Engineer: A lysine in the middle of an exposed strand stands out on this target, with a leucine and an isoleucine close by. The target is the UPF0235 protein DCL60_01710 from an Armatimonadota bacterium, and the binder is a nanobody.
Target sequence: MVVSGMSDSVKLKVRVNPRSSVNRVTGWQGGTLSVKLTAPPVEGAANKACIEFLAKVLGVKKSQLVLLSGTTSREKIFQVDGLSHEELRRRINSAC
Starting binder sequence: QVQLVESGGGLVQAGGSLRLSCAASGNVFSDKLVGWYRQTPGSQRELVATIFDSNSNYAGNTNYVDSVKGRFTISGDNAKNTVYLQMSSLKPEDTAVYYCNLSSVVPPTRDYYDYWGQGTQVTVSS
What does the starting design do with that lysine?

Analyst: It is Lys11 of the target, and the modelled binder gathers around it. Everything here, structures and rankings alike, is calculated; no assay stands behind any of it. Residues are counted straight along each chain, not by an antibody scheme. In the binder, Leu33 of CDR1 rests against target Lys11, Leu68 and Ile77. In CDR3, Val105 touches Lys11, Lys13 and Ile77, while Val106 pairs backbone to backbone with Lys11. Pro108 covers target Trp28, and Tyr112 lies against Val10 and His85.

Engineer: Take that tyrosine first. The candidate is Tyr112Lys, near the end of CDR3. How does it compare?

Analyst: It is a poorer predicted binder, so the starting design remains the current lead. Tyr112 had its ring against target Val10 and His85. With lysine the model settles on no reliable placement, so no new contacts can be read. A likely reason is that a charged side chain suits this small patch less well than an aromatic one.

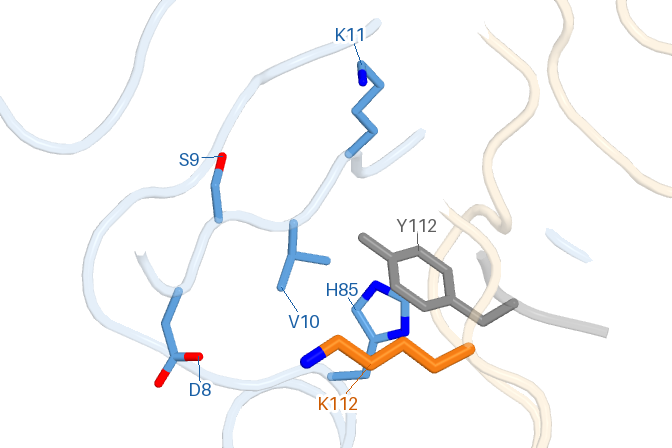
Tyr112Lys near target Val10, Lys11 and His85, with the old side chain gray, the new one orange and the target's residues blue. These views use one predicted model apiece and draw its polar contacts as dashes; a bond that most other predictions lack is treated as absent in the text.

Engineer: The next candidate pairs Leu33Ala in CDR1 with Ser104Tyr in CDR3. What happens?

Analyst: This is a much poorer predicted binder, and the lead is unchanged. Leu33 filled the space over target Lys11, Leu68 and Ile77, whereas Ser104 only grazed Lys11. The pose is unreliable after the changes. Alanine offers far less nonpolar surface, which may contribute, but the new tyrosine arrives with it and the two effects can't be separated.

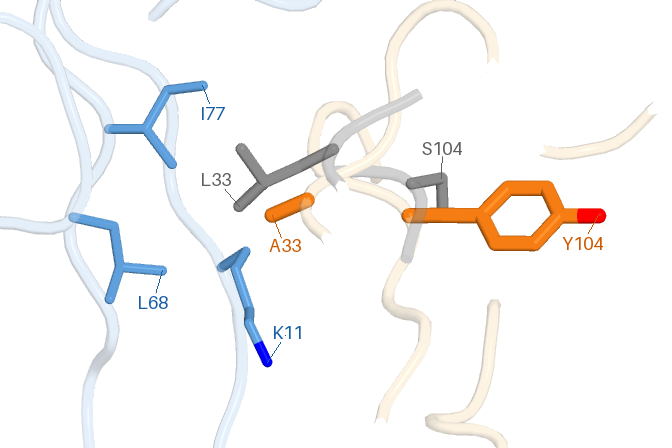
Leu33Ala/Ser104Tyr beside target Lys11, Leu68 and Ile77.

Engineer: And Ser103Gln, alone, in CDR3?

Analyst: A poorer predicted binder, so the starting design stays in front. Ser103 is a small residue resting on target Lys11. Glutamine is longer and also polar, and the model no longer places the binder with confidence. The added size may be hard to accommodate, though without a dependable pose the contacts can't confirm that.

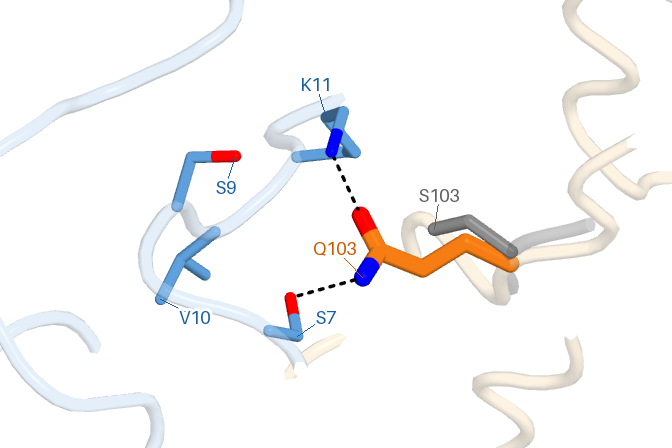
Ser103Gln near target Ser7, Ser9, Val10 and Lys11.

Engineer: Now Tyr58Phe, in CDR2. Does removing one hydroxyl matter?

Analyst: Hardly; the candidate is on a par with the current lead as a predicted binder, and the lead is kept. Residue 58 has no lasting contact with the target in either form, which probably explains the small effect. Elsewhere, binder Asn63 gains contact with target Ser69 and Trp116 with Ser4, while Pro108 loses Gly30.

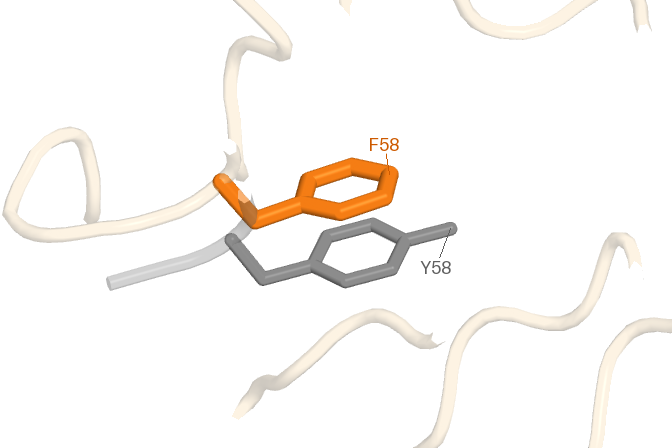
Tyr58Phe in CDR2, with no target residue close enough to be drawn.

Engineer: The next candidate joins two changes, Leu33Arg in CDR1 and Pro108Lys in CDR3.

Analyst: It is a far poorer predicted binder, and the lead stands. Leu33 gave nonpolar cover to target Lys11, Leu68 and Ile77; Pro108 sat on Trp28 and Gly30. Neither replacement has a trustworthy pose. Both add positive charge to a site that already holds Lys11 and Lys13, so repulsion is a plausible cause, but the pair doesn't show which change costs more.

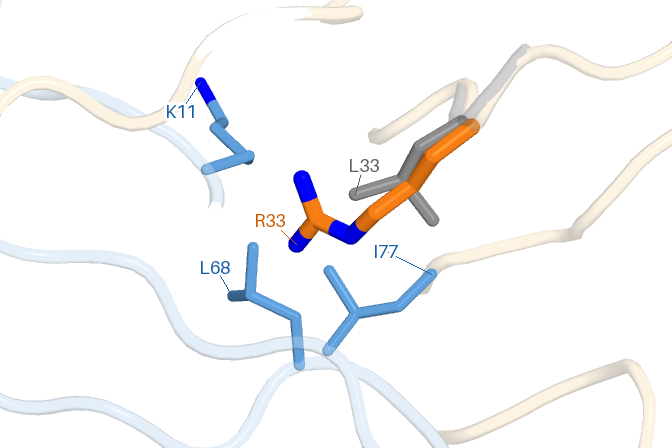
Leu33Arg, laid onto the earlier design's pose, near target Lys11, Leu68 and Ile77.

Engineer: What about Val106Thr, at the center of CDR3?

Analyst: The prediction barely moves: this candidate is about as good a binder as the lead, which is retained. Val106 pairs with target Lys11 through the backbone and also touches Lys11 and His85 with its side chain. Thr106 keeps the backbone pairing, while its side chain now meets Leu12. The two residues are similar in size, which may be why the exchange is tolerated.

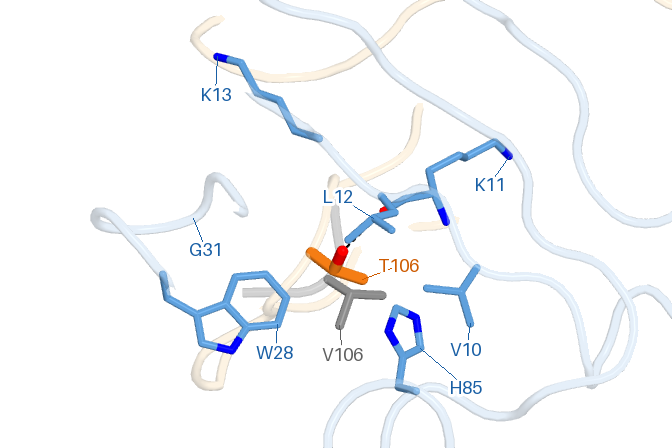
Val106Thr among target Lys11, Leu12, Trp28 and His85.

Engineer: Then Leu33Tyr/Phe52Ile, one change in CDR1 and one in CDR2.

Analyst: Again there is no clear difference in predicted binding, and the starting design is still the lead. Tyr33 keeps target Lys11 and Leu68 but gives up Ile77; Ile52 still covers Ile77, as Phe52 did. Some contacts disappear nearby: Thr50 and Asn63 no longer rest on Leu68, nor Ser103 on Lys11. Both new side chains remain bulky and largely nonpolar, which may be enough here.

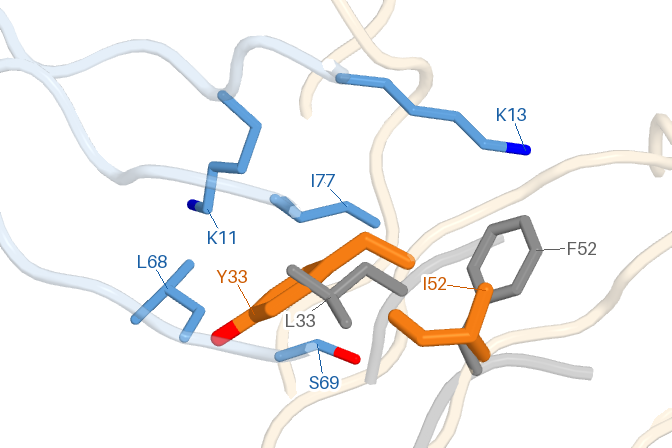
Leu33Tyr/Phe52Ile near target Lys11, Lys13, Leu68 and Ile77.

Engineer: And Leu33Phe by itself?

Analyst: It is an equivalent predicted binder, and the lead doesn't change. Phe33 touches the same three target residues as Leu33: Lys11, Leu68 and Ile77. Tyr37 of the binder gains a hydrogen bond to Lys11, while Leu47 loses Leu68 and Ser103 loses Lys11. One large nonpolar side chain seems able to stand in for another.

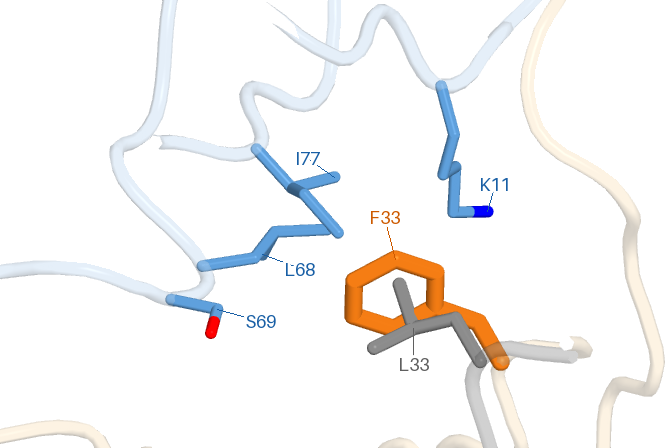
Leu33Phe over target Lys11, Leu68 and Ile77.

Engineer: Next come two neighbors in CDR3, changed together: Val105Phe/Val106Leu.

Analyst: This is a better predicted binder and becomes the current lead. Phe105 covers the same target residues as Val105 did: Lys11, Lys13 and Ile77. Leu106 keeps the backbone pairing with Lys11 and the contact with His85, and now also reaches Val10, Leu12, Trp28, Leu88 and Arg89. Ser103 loses Lys11 and Pro108 loses Gly30. More nonpolar surface against a largely nonpolar pocket is a reasonable explanation, but the two changes share the credit.

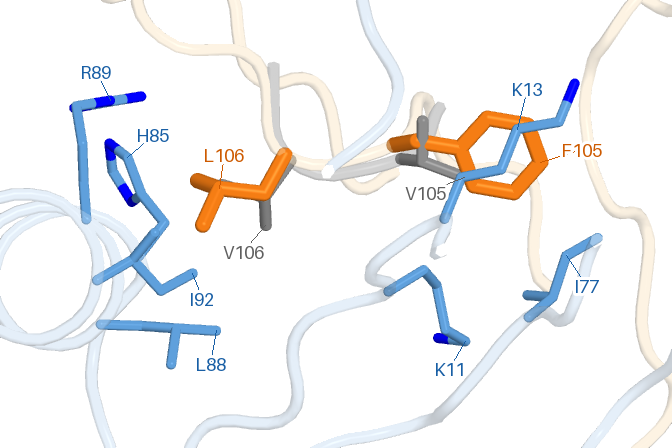
Val105Phe/Val106Leu near target Lys11, Ile77, His85, Leu88 and Arg89.

Engineer: On that new lead, try Leu33Tyr/Tyr112Phe.

Analyst: It is a far poorer predicted binder, so the lead with Phe105 and Leu106 stays. There, Leu33 touches target Lys11 and Ile77. Tyr112 lies on Val10 and His85, and its side chain hydrogen-bonds to the backbone of Lys11. Phenylalanine can't make that bond, but the pose is unreliable and two changes are involved, so the contacts leave the size of the drop unexplained.

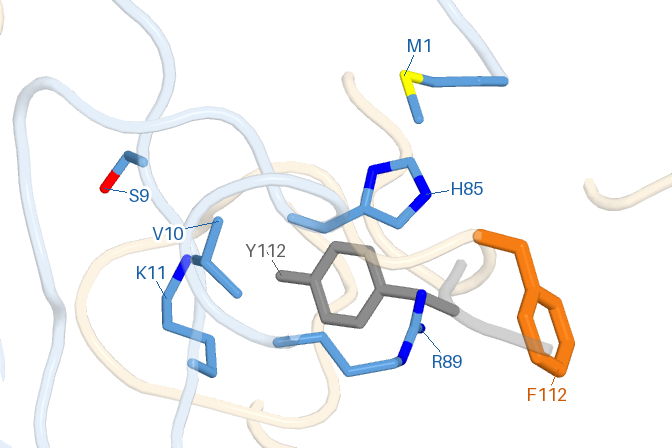
Tyr112Phe, laid onto the earlier design's pose, near target Val10, Lys11 and His85.

Engineer: Pro107Thr is a single change in CDR3, right after Leu106. Its effect?

Analyst: A better predicted binder, and Thr107 is carried forward. The local contact looks the same: in both versions the backbone of residue 107 hydrogen-bonds to target Arg89. The one addition is distant, with binder Trp116 now touching Val3. These contacts don't really account for the gain.

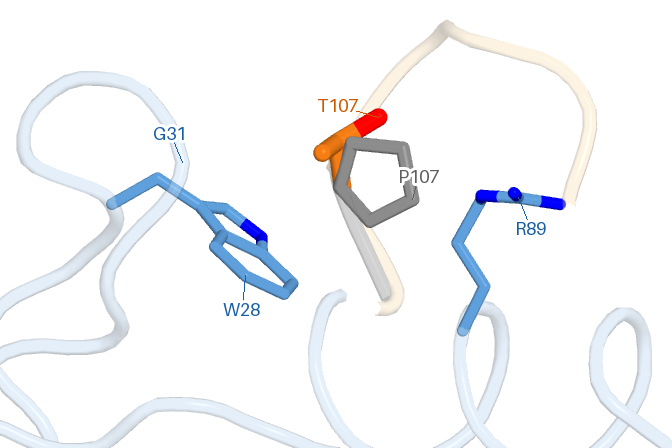
Pro107Thr near target Trp28, Gly31 and Arg89.

Engineer: Now a more polar pair, Leu33Glu in CDR1 with Leu106Asn in CDR3.

Analyst: The result is a much poorer predicted binder, and the lead is untouched. Leu33 sat on target Lys11 and Ile77, and Leu106 reached Val10, Leu12, Trp28, His85, Leu88 and Arg89 besides pairing with the Lys11 backbone. No reliable pose remains. Polar side chains probably fit poorly in such nonpolar surroundings, though the pair doesn't reveal which one matters more.

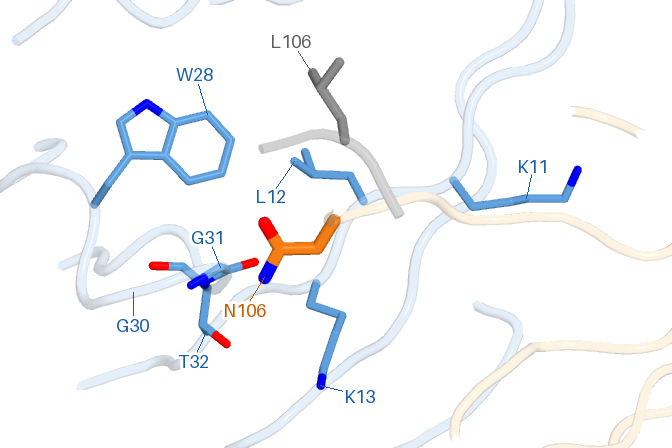
Leu106Asn, laid onto the earlier design's pose, near target Lys11, Leu12 and Trp28.

Engineer: Leu33Gln/Ser103Gln puts a glutamine in each of two loops. Does it help?

Analyst: No, it is a poorer predicted binder, and the lead holds. Gln33 keeps target Lys11 but loses Ile77. Gln103 actually gains: its side chain hydrogen-bonds to the backbone of Ser9 and to Lys11, and it rests on Lys11 too. Meanwhile Tyr112 loses its hydrogen bond to the Lys11 backbone. The new polar contacts may not repay the lost nonpolar one, but the cause remains uncertain.

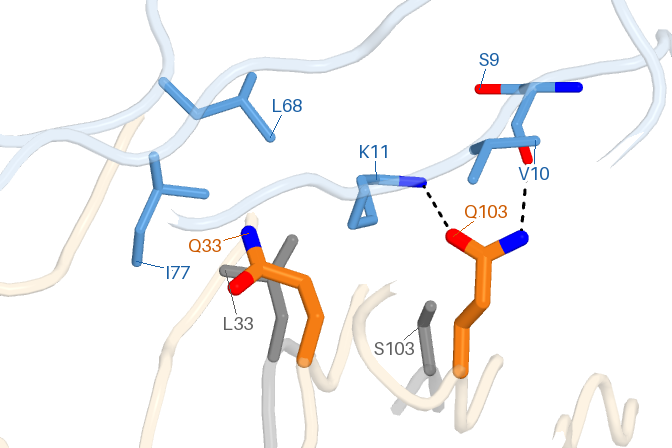
Leu33Gln/Ser103Gln near target Ser9, Lys11, Leu68 and Ile77.

Engineer: The next candidate returns residue 107 to proline and changes the tyrosine again: Thr107Pro/Tyr112Glu.

Analyst: It is a far poorer predicted binder, so Thr107 and Tyr112 both remain. Pro107 has only a marginal contact with target Arg89, without the backbone hydrogen bond. Glu112 is just within reach of His85 and loses Val10 and the Lys11 backbone. Tyr37 also gives up Gln79, and Thr50 gives up Leu68. A charge at position 112 again looks ill suited to the patch, but the proline may share the blame.

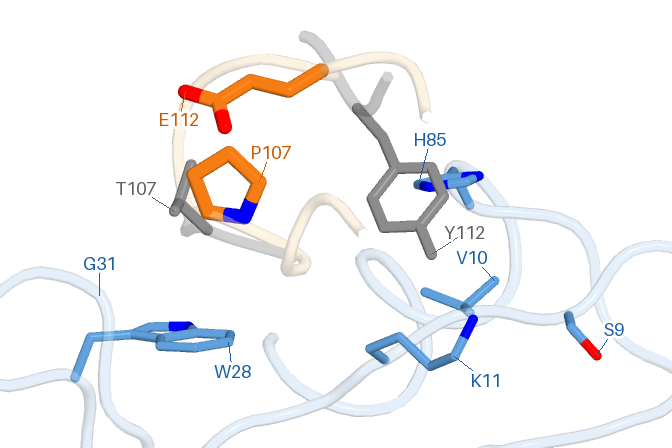
Thr107Pro/Tyr112Glu near target Val10, Lys11, Trp28 and His85.

Engineer: Ser54Ala/Tyr112Pro pairs a CDR2 change with yet another residue at 112. What is predicted?

Analyst: A far better binder, and the new current lead, carrying both changes. Residue 54 makes no lasting target contact before or after. Pro112 touches only His85, so Val10 and the hydrogen bond to the Lys11 backbone are gone. Around it, Leu33 regains target Leu68, Thr50 trades packing for a side-chain hydrogen bond to the Leu68 backbone, and Phe52 adds Lys13. Tyr37 loses Gln79 and Leu106 loses Val10. A compact, uncharged proline may suit the spot, but the contacts don't explain so large a gain.

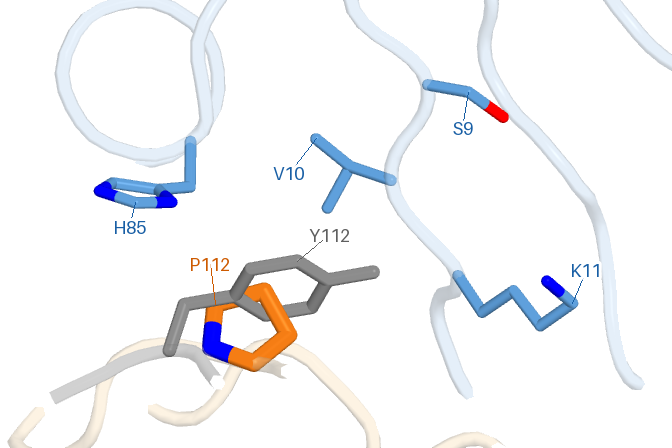
Tyr112Pro near target Val10, Lys11 and His85.

Engineer: From there, consider Thr50Asn/Phe52Tyr, both in CDR2.

Analyst: The two designs are nearly level as predicted binders, and the lead is kept. Asn50 preserves the side-chain hydrogen bond to the backbone of target Leu68. Tyr52 still covers Lys13 and Ile77 and adds a hydrogen bond to Lys13. Against that, Leu33 loses Leu68 and Asn63 loses Thr71. The replacements keep the main character of the originals, which fits the flat result.

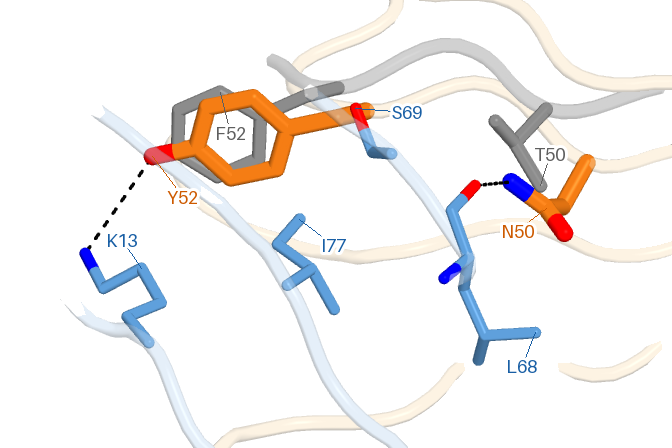
Thr50Asn/Phe52Tyr near target Lys13, Leu68 and Ile77.

Engineer: And Leu106Val, which restores the original residue at that one position?

Analyst: It is a comparable predicted binder, and the lead keeps Leu106. Both side chains touch target Leu12, His85, Leu88 and Arg89, and both keep the backbone pairing with Lys11. With the same contacts, a similar ranking is unsurprising. In this context, the slightly larger leucine shows no clear advantage.

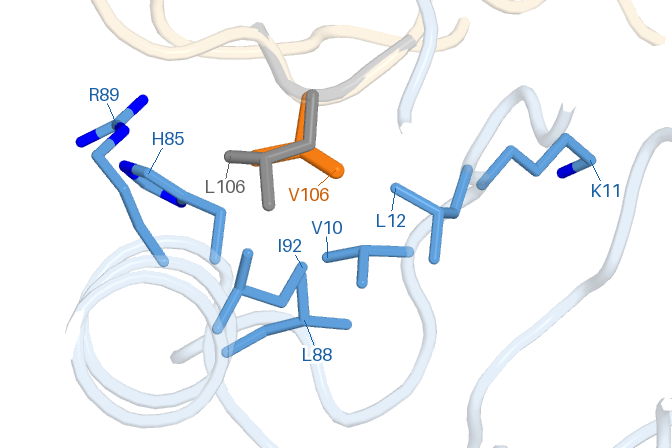
Leu106Val near target Lys11, Leu12, His85 and Leu88.

Engineer: Which design, then, is the overall best?

Analyst: The one carrying Ser54Ala, Val105Phe, Val106Leu, Pro107Thr and Tyr112Pro, a far better predicted binder than the start.
Final binder sequence: QVQLVESGGGLVQAGGSLRLSCAASGNVFSDKLVGWYRQTPGSQRELVATIFDANSNYAGNTNYVDSVKGRFTISGDNAKNTVYLQMSSLKPEDTAVYYCNLSSFLTPTRDPYDYWGQGTQVTVSS

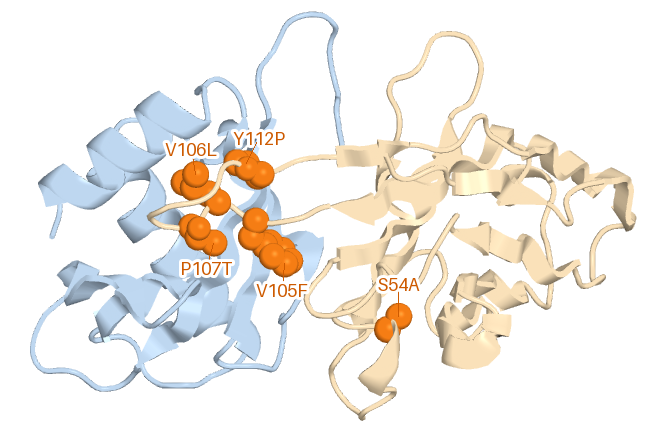
The whole final complex, with the target pale blue, the binder pale orange and the side chains that differ from the start shown as orange spheres.

Engineer: So what does this target want from a binder?

Analyst: The predictions favor nonpolar cover around target Lys11, framed by well-placed polar contacts. Position 33 favors a large nonpolar or aromatic side chain: leucine and phenylalanine rank alike, and tyrosine holds up in one pair but not in another. Alanine, arginine, glutamate and glutamine appear only in poorer pairs, so their individual costs are unknown. Position 52 also favors nonpolar or aromatic bulk over Ile77, and position 50 a side chain that can hydrogen-bond to the Leu68 backbone, as threonine and asparagine do.

In CDR3, Phe105 and Leu106 arrive together in a better design, yet valine serves equally well at 106 later, so neither deserves sole credit. What persists at 106 is the backbone pairing with Lys11; asparagine there is best avoided, though it was tried only alongside Glu33. Position 103 favors a small serine over glutamine. Thr107 is favored over proline, for reasons the contacts don't show. Pro108 covers Trp28, and its only replacement, lysine, came in a much poorer pair. At 112, proline is favored, though it came with Ser54Ala; lysine is poorer alone, and glutamate and phenylalanine are poorer in pairs.

The final model also has acidic partners for the target's positive charges: Asp31 with Lys13, Asp114 with Lys11 and Asp111 with Arg89. None of these was varied, so their value is an inference, but keeping them is sensible. Above all, the predictions advise against adding positive charge beside the lysines, or polar groups where the nonpolar contacts lie.